Client: The site I have in mind has a lone tryptophan, on a helix near a strand. The target is a molybdenum cofactor carrier from Planctomycetota, and the binder is a 73-residue minibinder.

Target sequence: MQTRMLSSSSTLVRIVSGGQTGVDRGALDAALRWGLPHGGWCPRGRLAEDGTIPPFYQLMETPEVEAAERTWCNVRDSDATLIFTRGPLSGGTALTATFALQERKPLFIFPLRSGARPSGSELHHLRGWLVRKHIHVLNIAGPRESQAPGIHQQVHDSLLAWFAMLAVEISPQSSS

Starting design: MDEPLEVEFGPDMEDFYKQFKALDAIRLALKAKYPDRNDPEYKRRADEVDGGMEKVLNAAVRLKYEQQERERQ

Structure prediction before any mutation:
């Protein structure tokens, strides 16, 4: 598969995530499917809700097994954080948001109703944010699959649509 | 709230930042006091800190939605 690069005017270079089921995994899978570089931090032992995170997800392990450390590292090592959510922020998703605000980094909250697709207007809003804040490395977080069934696939599909929008509306030529 | 929201630090977030820093300092102190993360007292106190952070965070998010609504007026 040929690696696809987003245009230089979009500035997005890499997606990072924590490797958990749900939003994290959907984002990593979308990046892999698109050919966008990915990375991030996961807990020591690469443990997630569905077992050990496969090694093809290029994640670094934190020294501790606790998820909070990898969450901090992903916020620290990114330019901004995008959160997909089904409702009020709680648990690890809330922790991600608190770290983003503590670090004074841009935060975008994207509600996803179960079974719904983002509108073009919503995806344009997200692109506008990406451009205005000069985001190169984007941390993506949200609920795990058990907390929001179906969200893995929903995030995967939503991000692919967004990447396609970024490539079309901003010149796709990144080799120059 | 059913629409996308941008959240960023600004003067309107100063109280949120102060509360957040206070809660984070408590979290760090708990980690130093309880080296065994499975200690029931550590878990109980950490849950209280996490609950406080969630409340502060969701109040800040509500403020930002209110600001976004006003800008649409």
């Amino acid at each position: 598969m040929q690696t696809r690069m987003l245009s230089s005017s979009s500035t997005l270079v890499r997606i990072v995530s924590g490797g958990q089921t749900g939003v994290d995994r959907g984002a990593l899978d979308a990046a892999l499917r698109w050919g966008l570089p990915h990375g991030g931090w996961c807990p020591r032992g690469r443990l997630a809700e569905d077992g050990t995170i496969p090694p093809f997800y290029q994640l670094m392990e934190t020294p501790e097994v606790e998820a909070a450390e990898r969450t901090w590292c992903n916020v620290r090592d990114s330019d901004a954080t995008l959160i997909f959510t089904r409702g009020p922020l709680s648990g690890g998703t809330a922790l991600t948001a608190t770290f983003a605000l503590q670090e004074r980094k841009p935060l975008f909250i994207f509600p996803l109703r179960s079974g719904a697709r983002p509108s073009g207007s919503e995806l344009h809003h997200l692109r506008g944010w990406l451009v205005r804040k000069h985001i190169h490395v984007l941390n993506i977080a949200g609920p795990r699959e058990s907390q929001a069934p179906g969200i893995h696939q929903q995030v995967h599909d939503s991000l692919l649509a967004w990447f396609a929008m970024l490539a079309v509306e901003i010149s796709p030529q990144s080799s120059s | 709230m059913d629409e996308p929201l941008e959240v960023e630090f600004g003067p309107d977030m100063e109280d949120f930042y102060k509360q957040f820093k206070a809660l984070d300092a408590i979290r760090l102190a708990l980690k130093a006091k309880y080296p065994d993360r499975n200690d029931p007292e550590y878990k109980r106190r950490a849950d209280e800190v996490d609950g406080g952070m969630e409340k502060v965070l969701n109040a800040a998010v509500r403020l930002k939605y209110e600001q976004q609504e006003r800008e649409r007026q």

How do they meet?

Consultant: The binder's strand pairs with target L107 and I109, and its E6 rests against that tryptophan, W129. Its helices cover the target from L89 to R104. All structures here are computed, as is every verdict on whether a change helps binding, harms it or leaves it alone.

Client: All changes are in the binder. What does K21R+L57R do?

Consultant: Predicted affinity decreases. In helix 2, L57 lies against target L89, A94 and A97. Arginine reaches T98 and L101 and forms hydrogen bonds, but brings charge into a largely nonpolar patch. In helix 1, position 21 goes from grazing target Q102 to sitting near the like-charged R104. Either could be costly.

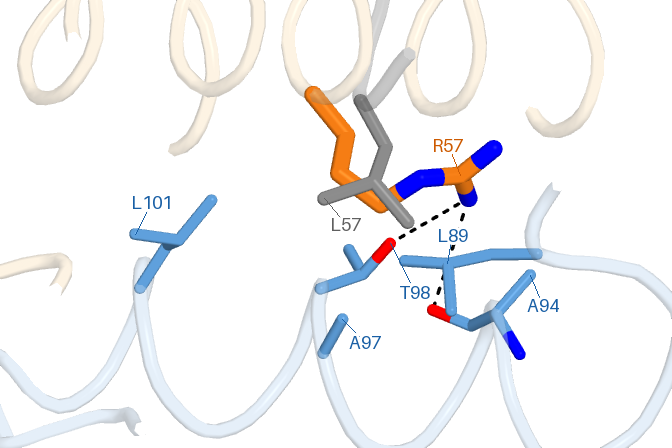
L57R beside target L89, A94, A97, T98 and L101, with the old side chain gray, the new one orange and target residues blue. These views use one predicted model apiece and draw its polar contacts as dashes; the text goes by what most predictions agree on, which may be fewer bonds.

Client: And E54L, in helix 2?

Consultant: Predicted affinity holds steady. The glutamate touches target S90 and hydrogen-bonds to the G91 backbone, while leucine only brushes L89 and A94. That bond appears dispensable.

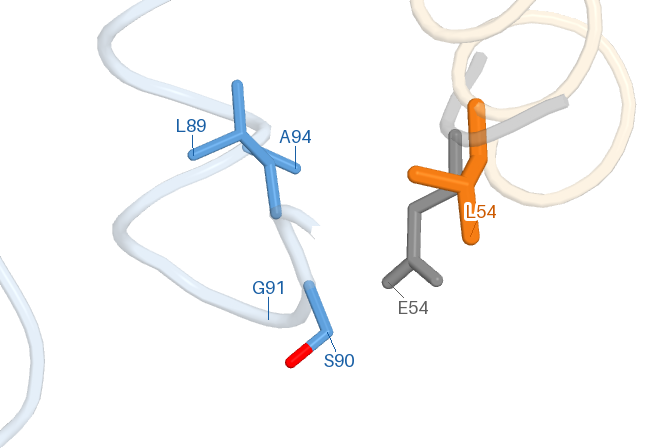
E54L with target L89, S90, G91 and A94.

Client: What about Y17W+D24L, in helix 1?

Consultant: The mutant is an equally good predicted binder. Tryptophan keeps the tyrosine's contact with target Q102 but loses R104. D24 hardly reaches Q102, and leucine finds no lasting partner.

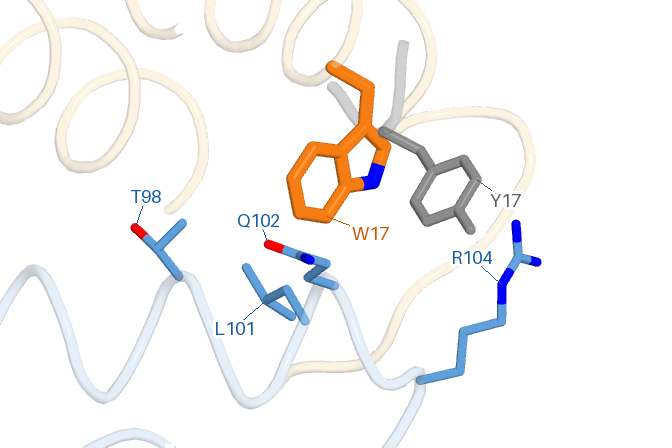
Y17W with target T98, L101, Q102 and R104.

Client: How does F9Y+D24N fare?

Consultant: Predicted affinity increases, making this the running best. In the loop after the strand, either ring lies against target R104, and either residue at 24 just grazes Q102. Adding a hydroxyl or removing a charge may help, but the contacts don't reveal why.

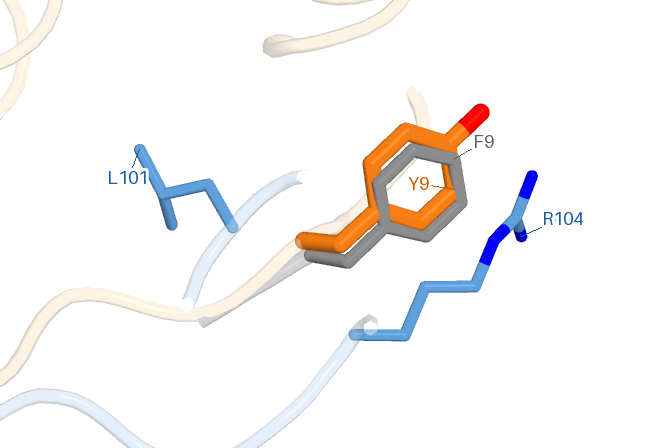
F9Y with target L101 and R104.

Client: Add E3L+V7I to that?

Consultant: It scores level with the running best in the predictions. Loop position 3 stays on the fringe of target I109 and P111. In the strand, isoleucine repeats valine's packing on target L101 and L107 and its backbone bond to L107.

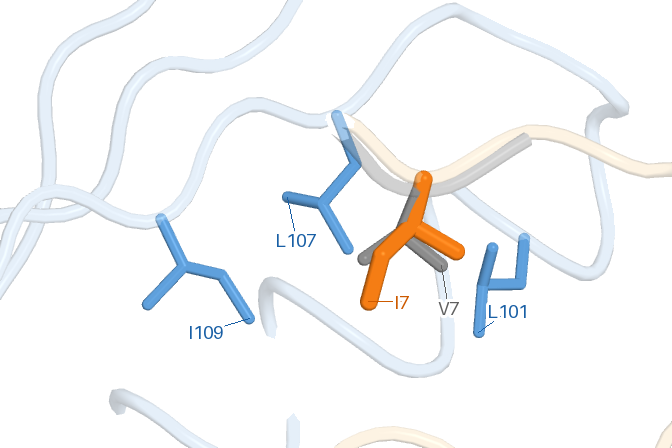
V7I with target L101, L107 and I109.

Client: What about the loop changes E8L+R37E?

Consultant: Predicted affinity decreases sharply. E8 gives up its salt bridge with target K133, and leucine scarcely touches I109. Position 37, previously just within reach of target E66, takes on that residue's charge and loses contact. The binder shifts, breaking the backbone bond between its L5 and target I109. Charge pairing probably matters, though the two changes share the blame.

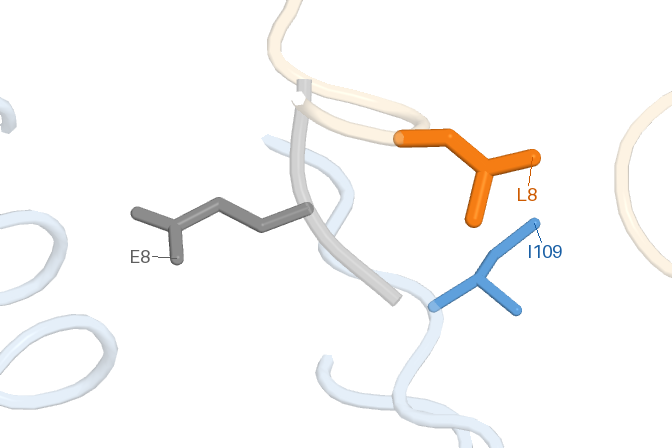
E8L near target I109, with the old binder laid onto the new pose.

Client: And N58Q, in helix 2?

Consultant: Predicted binding is essentially unchanged. Both amides hydrogen-bond to the backbone of target L89, so the extra length seems tolerated.

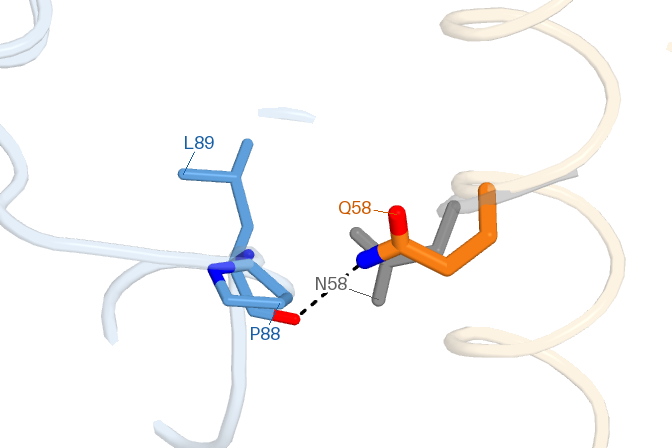
N58Q with target P88 and L89.

Client: What comes of L57V+Y65R, in the same helix?

Consultant: This is a better predicted binder, and it becomes the running best. Valine keeps target A94 and A97, while binder N58 picks up the packing on L89. Position 65 remains peripheral to target I109 and P111. A compact side chain may seat better against the alanines, but valine's share isn't isolated.

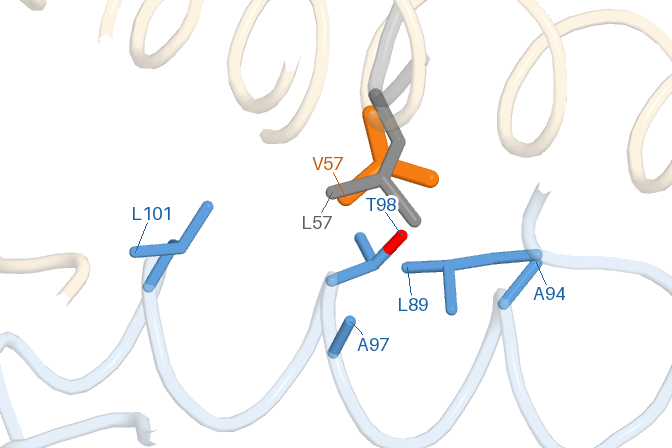
L57V with target L89, A94, A97, T98 and L101.

Client: Then F20Y+V57W?

Consultant: It scores far below the running best in the predictions. In helix 1, F20 covers target T98 and L101, whereas tyrosine keeps only T98. Tryptophan spreads beyond the alanines to L89, T98, L101 and L107, while binder V7 loses L101 and binder R27 and Y42 lose their bonds to target E66. The bulky ring may crowd its neighbours, so more contact needn't mean a better fit.

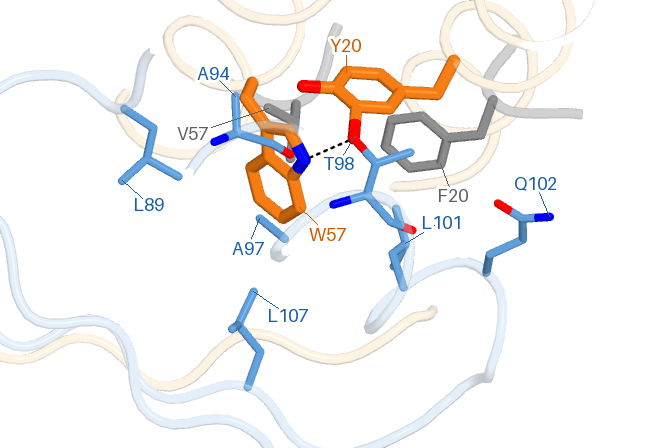
V57W and F20Y with target L89, A94, A97, T98, L101 and L107.

Client: What does E54Y do?

Consultant: Predicted affinity decreases. Tyrosine still bonds to the target's G91 backbone and touches A94, but trades S90 for packing on G91, and the binder's bonds to E66 disappear. Since leucine is tolerated here, I suspect the ring's bulk more than the missing charge.

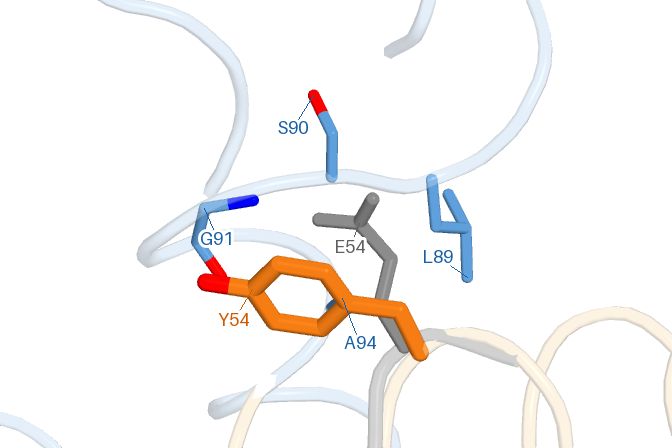
E54Y with target L89, S90, G91 and A94.

Client: And F20Q+N58W?

Consultant: That makes a poorer predicted binder. Glutamine adds a hydrogen bond to the target's T98 backbone but leaves L101. Tryptophan retains the bond to target L89 without the asparagine's packing there. Lost nonpolar contact at either position is a plausible cause.

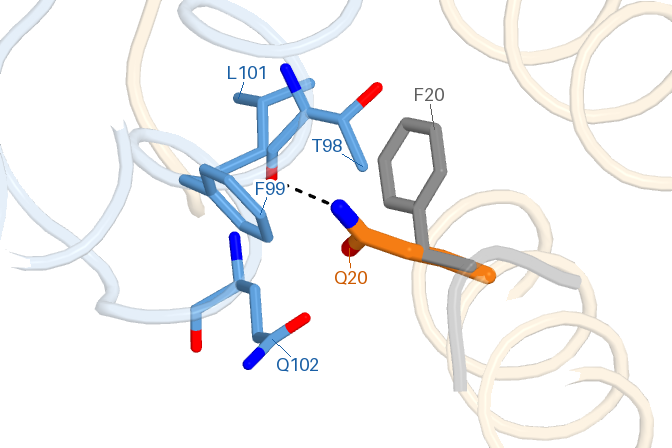
F20Q with target T98, F99, L101 and Q102.

Client: How about P4L, just before the strand?

Consultant: Predicted affinity stays about the same. Leucine covers target F108, F110 and E122 as proline does, and reaches H125 too, with no evident benefit.

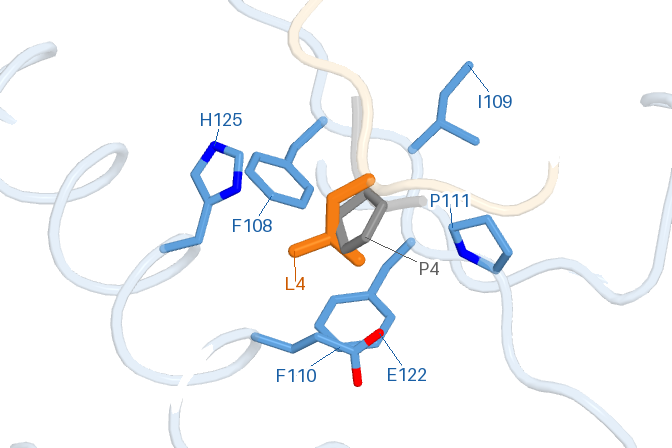
P4L with target F108, F110, E122 and H125.

Client: And D50L, in helix 2?

Consultant: The mutant scores above the running best in the predictions and replaces it. Aspartate has no stable target contact, but leucine settles on G91, whose lack of a side chain leaves backbone open to packing. Binder M53 also gains target L95, and R37 takes over from R27 in the salt bridge to target E66. Swapping an idle charge for nonpolar contact likely explains the gain.

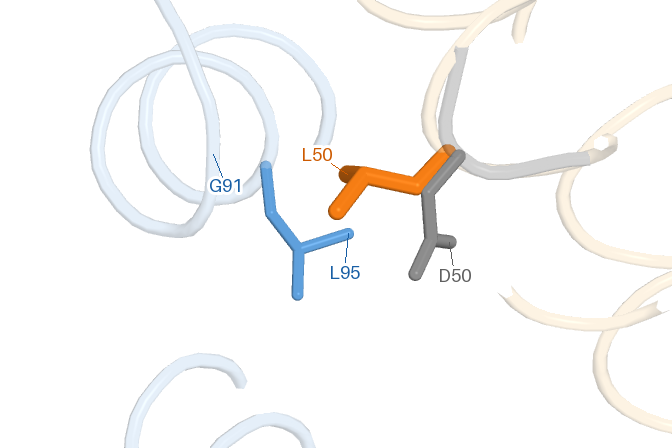
D50L with target G91 and L95.

Client: What does F20I do on that background?

Consultant: It is a comparable predicted binder. Isoleucine keeps target T98 and L101 and adds Q102, although binder V7 and V61 lose some packing. An aromatic ring seems unnecessary here.

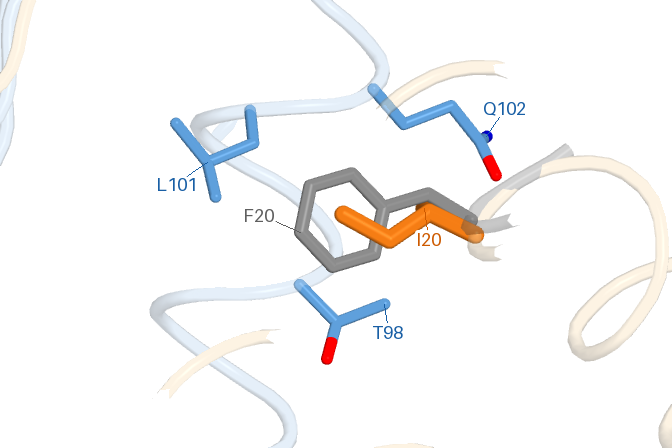
F20I with target T98, L101 and Q102.

Client: And D2E+R27L?

Consultant: Predicted affinity decreases. Near the N-terminus, the longer glutamate packs on target P111, which aspartate only skims. In helix 1, R27 lies against target F99, but leucine loses that contact. Binder Y42 also leaves target E66, and L50 leaves G91. Losing the arginine is the likelier cause, though it isn't tested alone.

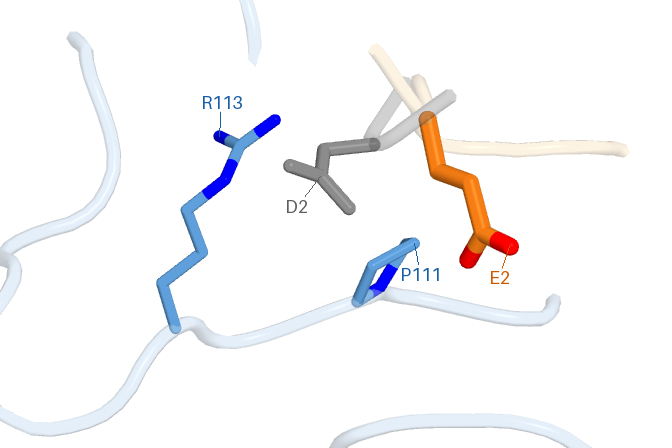
D2E with target P111 and R113.

Client: What about Y17H+V61I?

Consultant: Predicted binding hardly moves. Histidine preserves the contacts with target Q102 and R104 and adds a bond to the Q102 backbone. In helix 2, isoleucine keeps target I109 and gains L89, but binder V57 loses L89, so the packing may simply be redistributed.

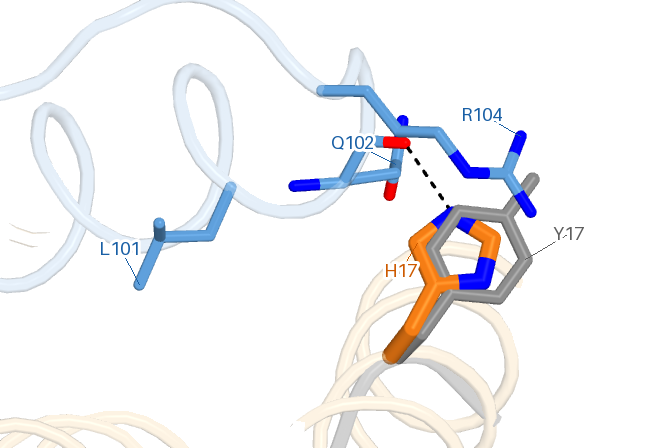
Y17H with target L101, Q102 and R104.

Client: And Y9Q+M53Y?

Consultant: It scores alongside the running best in the predictions. Glutamine still lies against target R104, without the hydrogen bond Y9 makes in the running best. In helix 2, tyrosine covers target L95 and T98 just as methionine does.

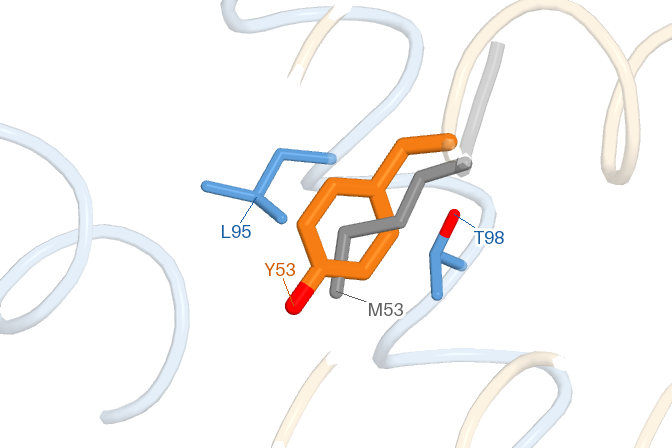
M53Y with target L95 and T98.

Client: Which design is best overall?

Consultant: The one carrying F9Y+D24N+D50L+L57V+Y65R. It is a far better predicted binder than the start, with a confidently modelled interface.

Final design: MDEPLEVEYGPDMEDFYKQFKALNAIRLALKAKYPDRNDPEYKRRADEVLGGMEKVVNAAVRLKREQQERERQ

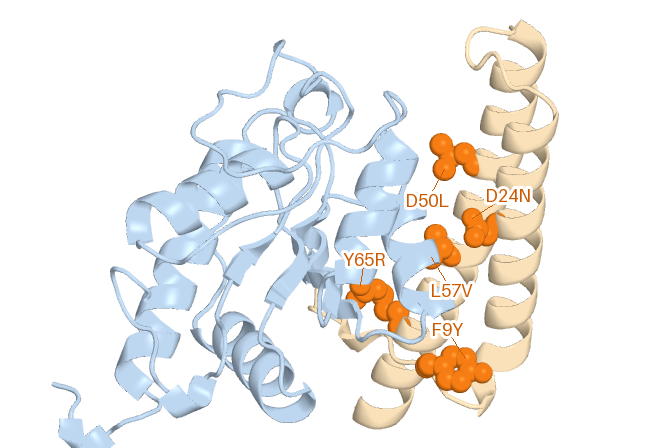
The final complex, with the target pale blue, the binder pale orange and side chains that differ from the start as orange spheres.

Client: So what does this target want from a binder?

Consultant: The predictions favor a strand whose positions 5 and 7 pair with target I109 and L107, with valine or isoleucine at 7 and proline or leucine at 4. They favor keeping the charge pairs: binder E6 with target R132, E8 with K133, and R37 with E66.

On the helices, they favor leucine at 50 over target G91, a compact nonpolar residue at 57 against A94 and A97, and phenylalanine or isoleucine at 20 over T98 and L101. An amide suits 58, beside the target's L89 backbone, and R27 seems worth keeping against target F99. Positions 9, 17, 53 and 61 allow some variety.

They disfavor tyrosine at 54 and, on evidence from paired changes only, arginine or tryptophan at 57, polar groups at 20, tryptophan at 58 and disrupting the charge pairs at 8 and 37.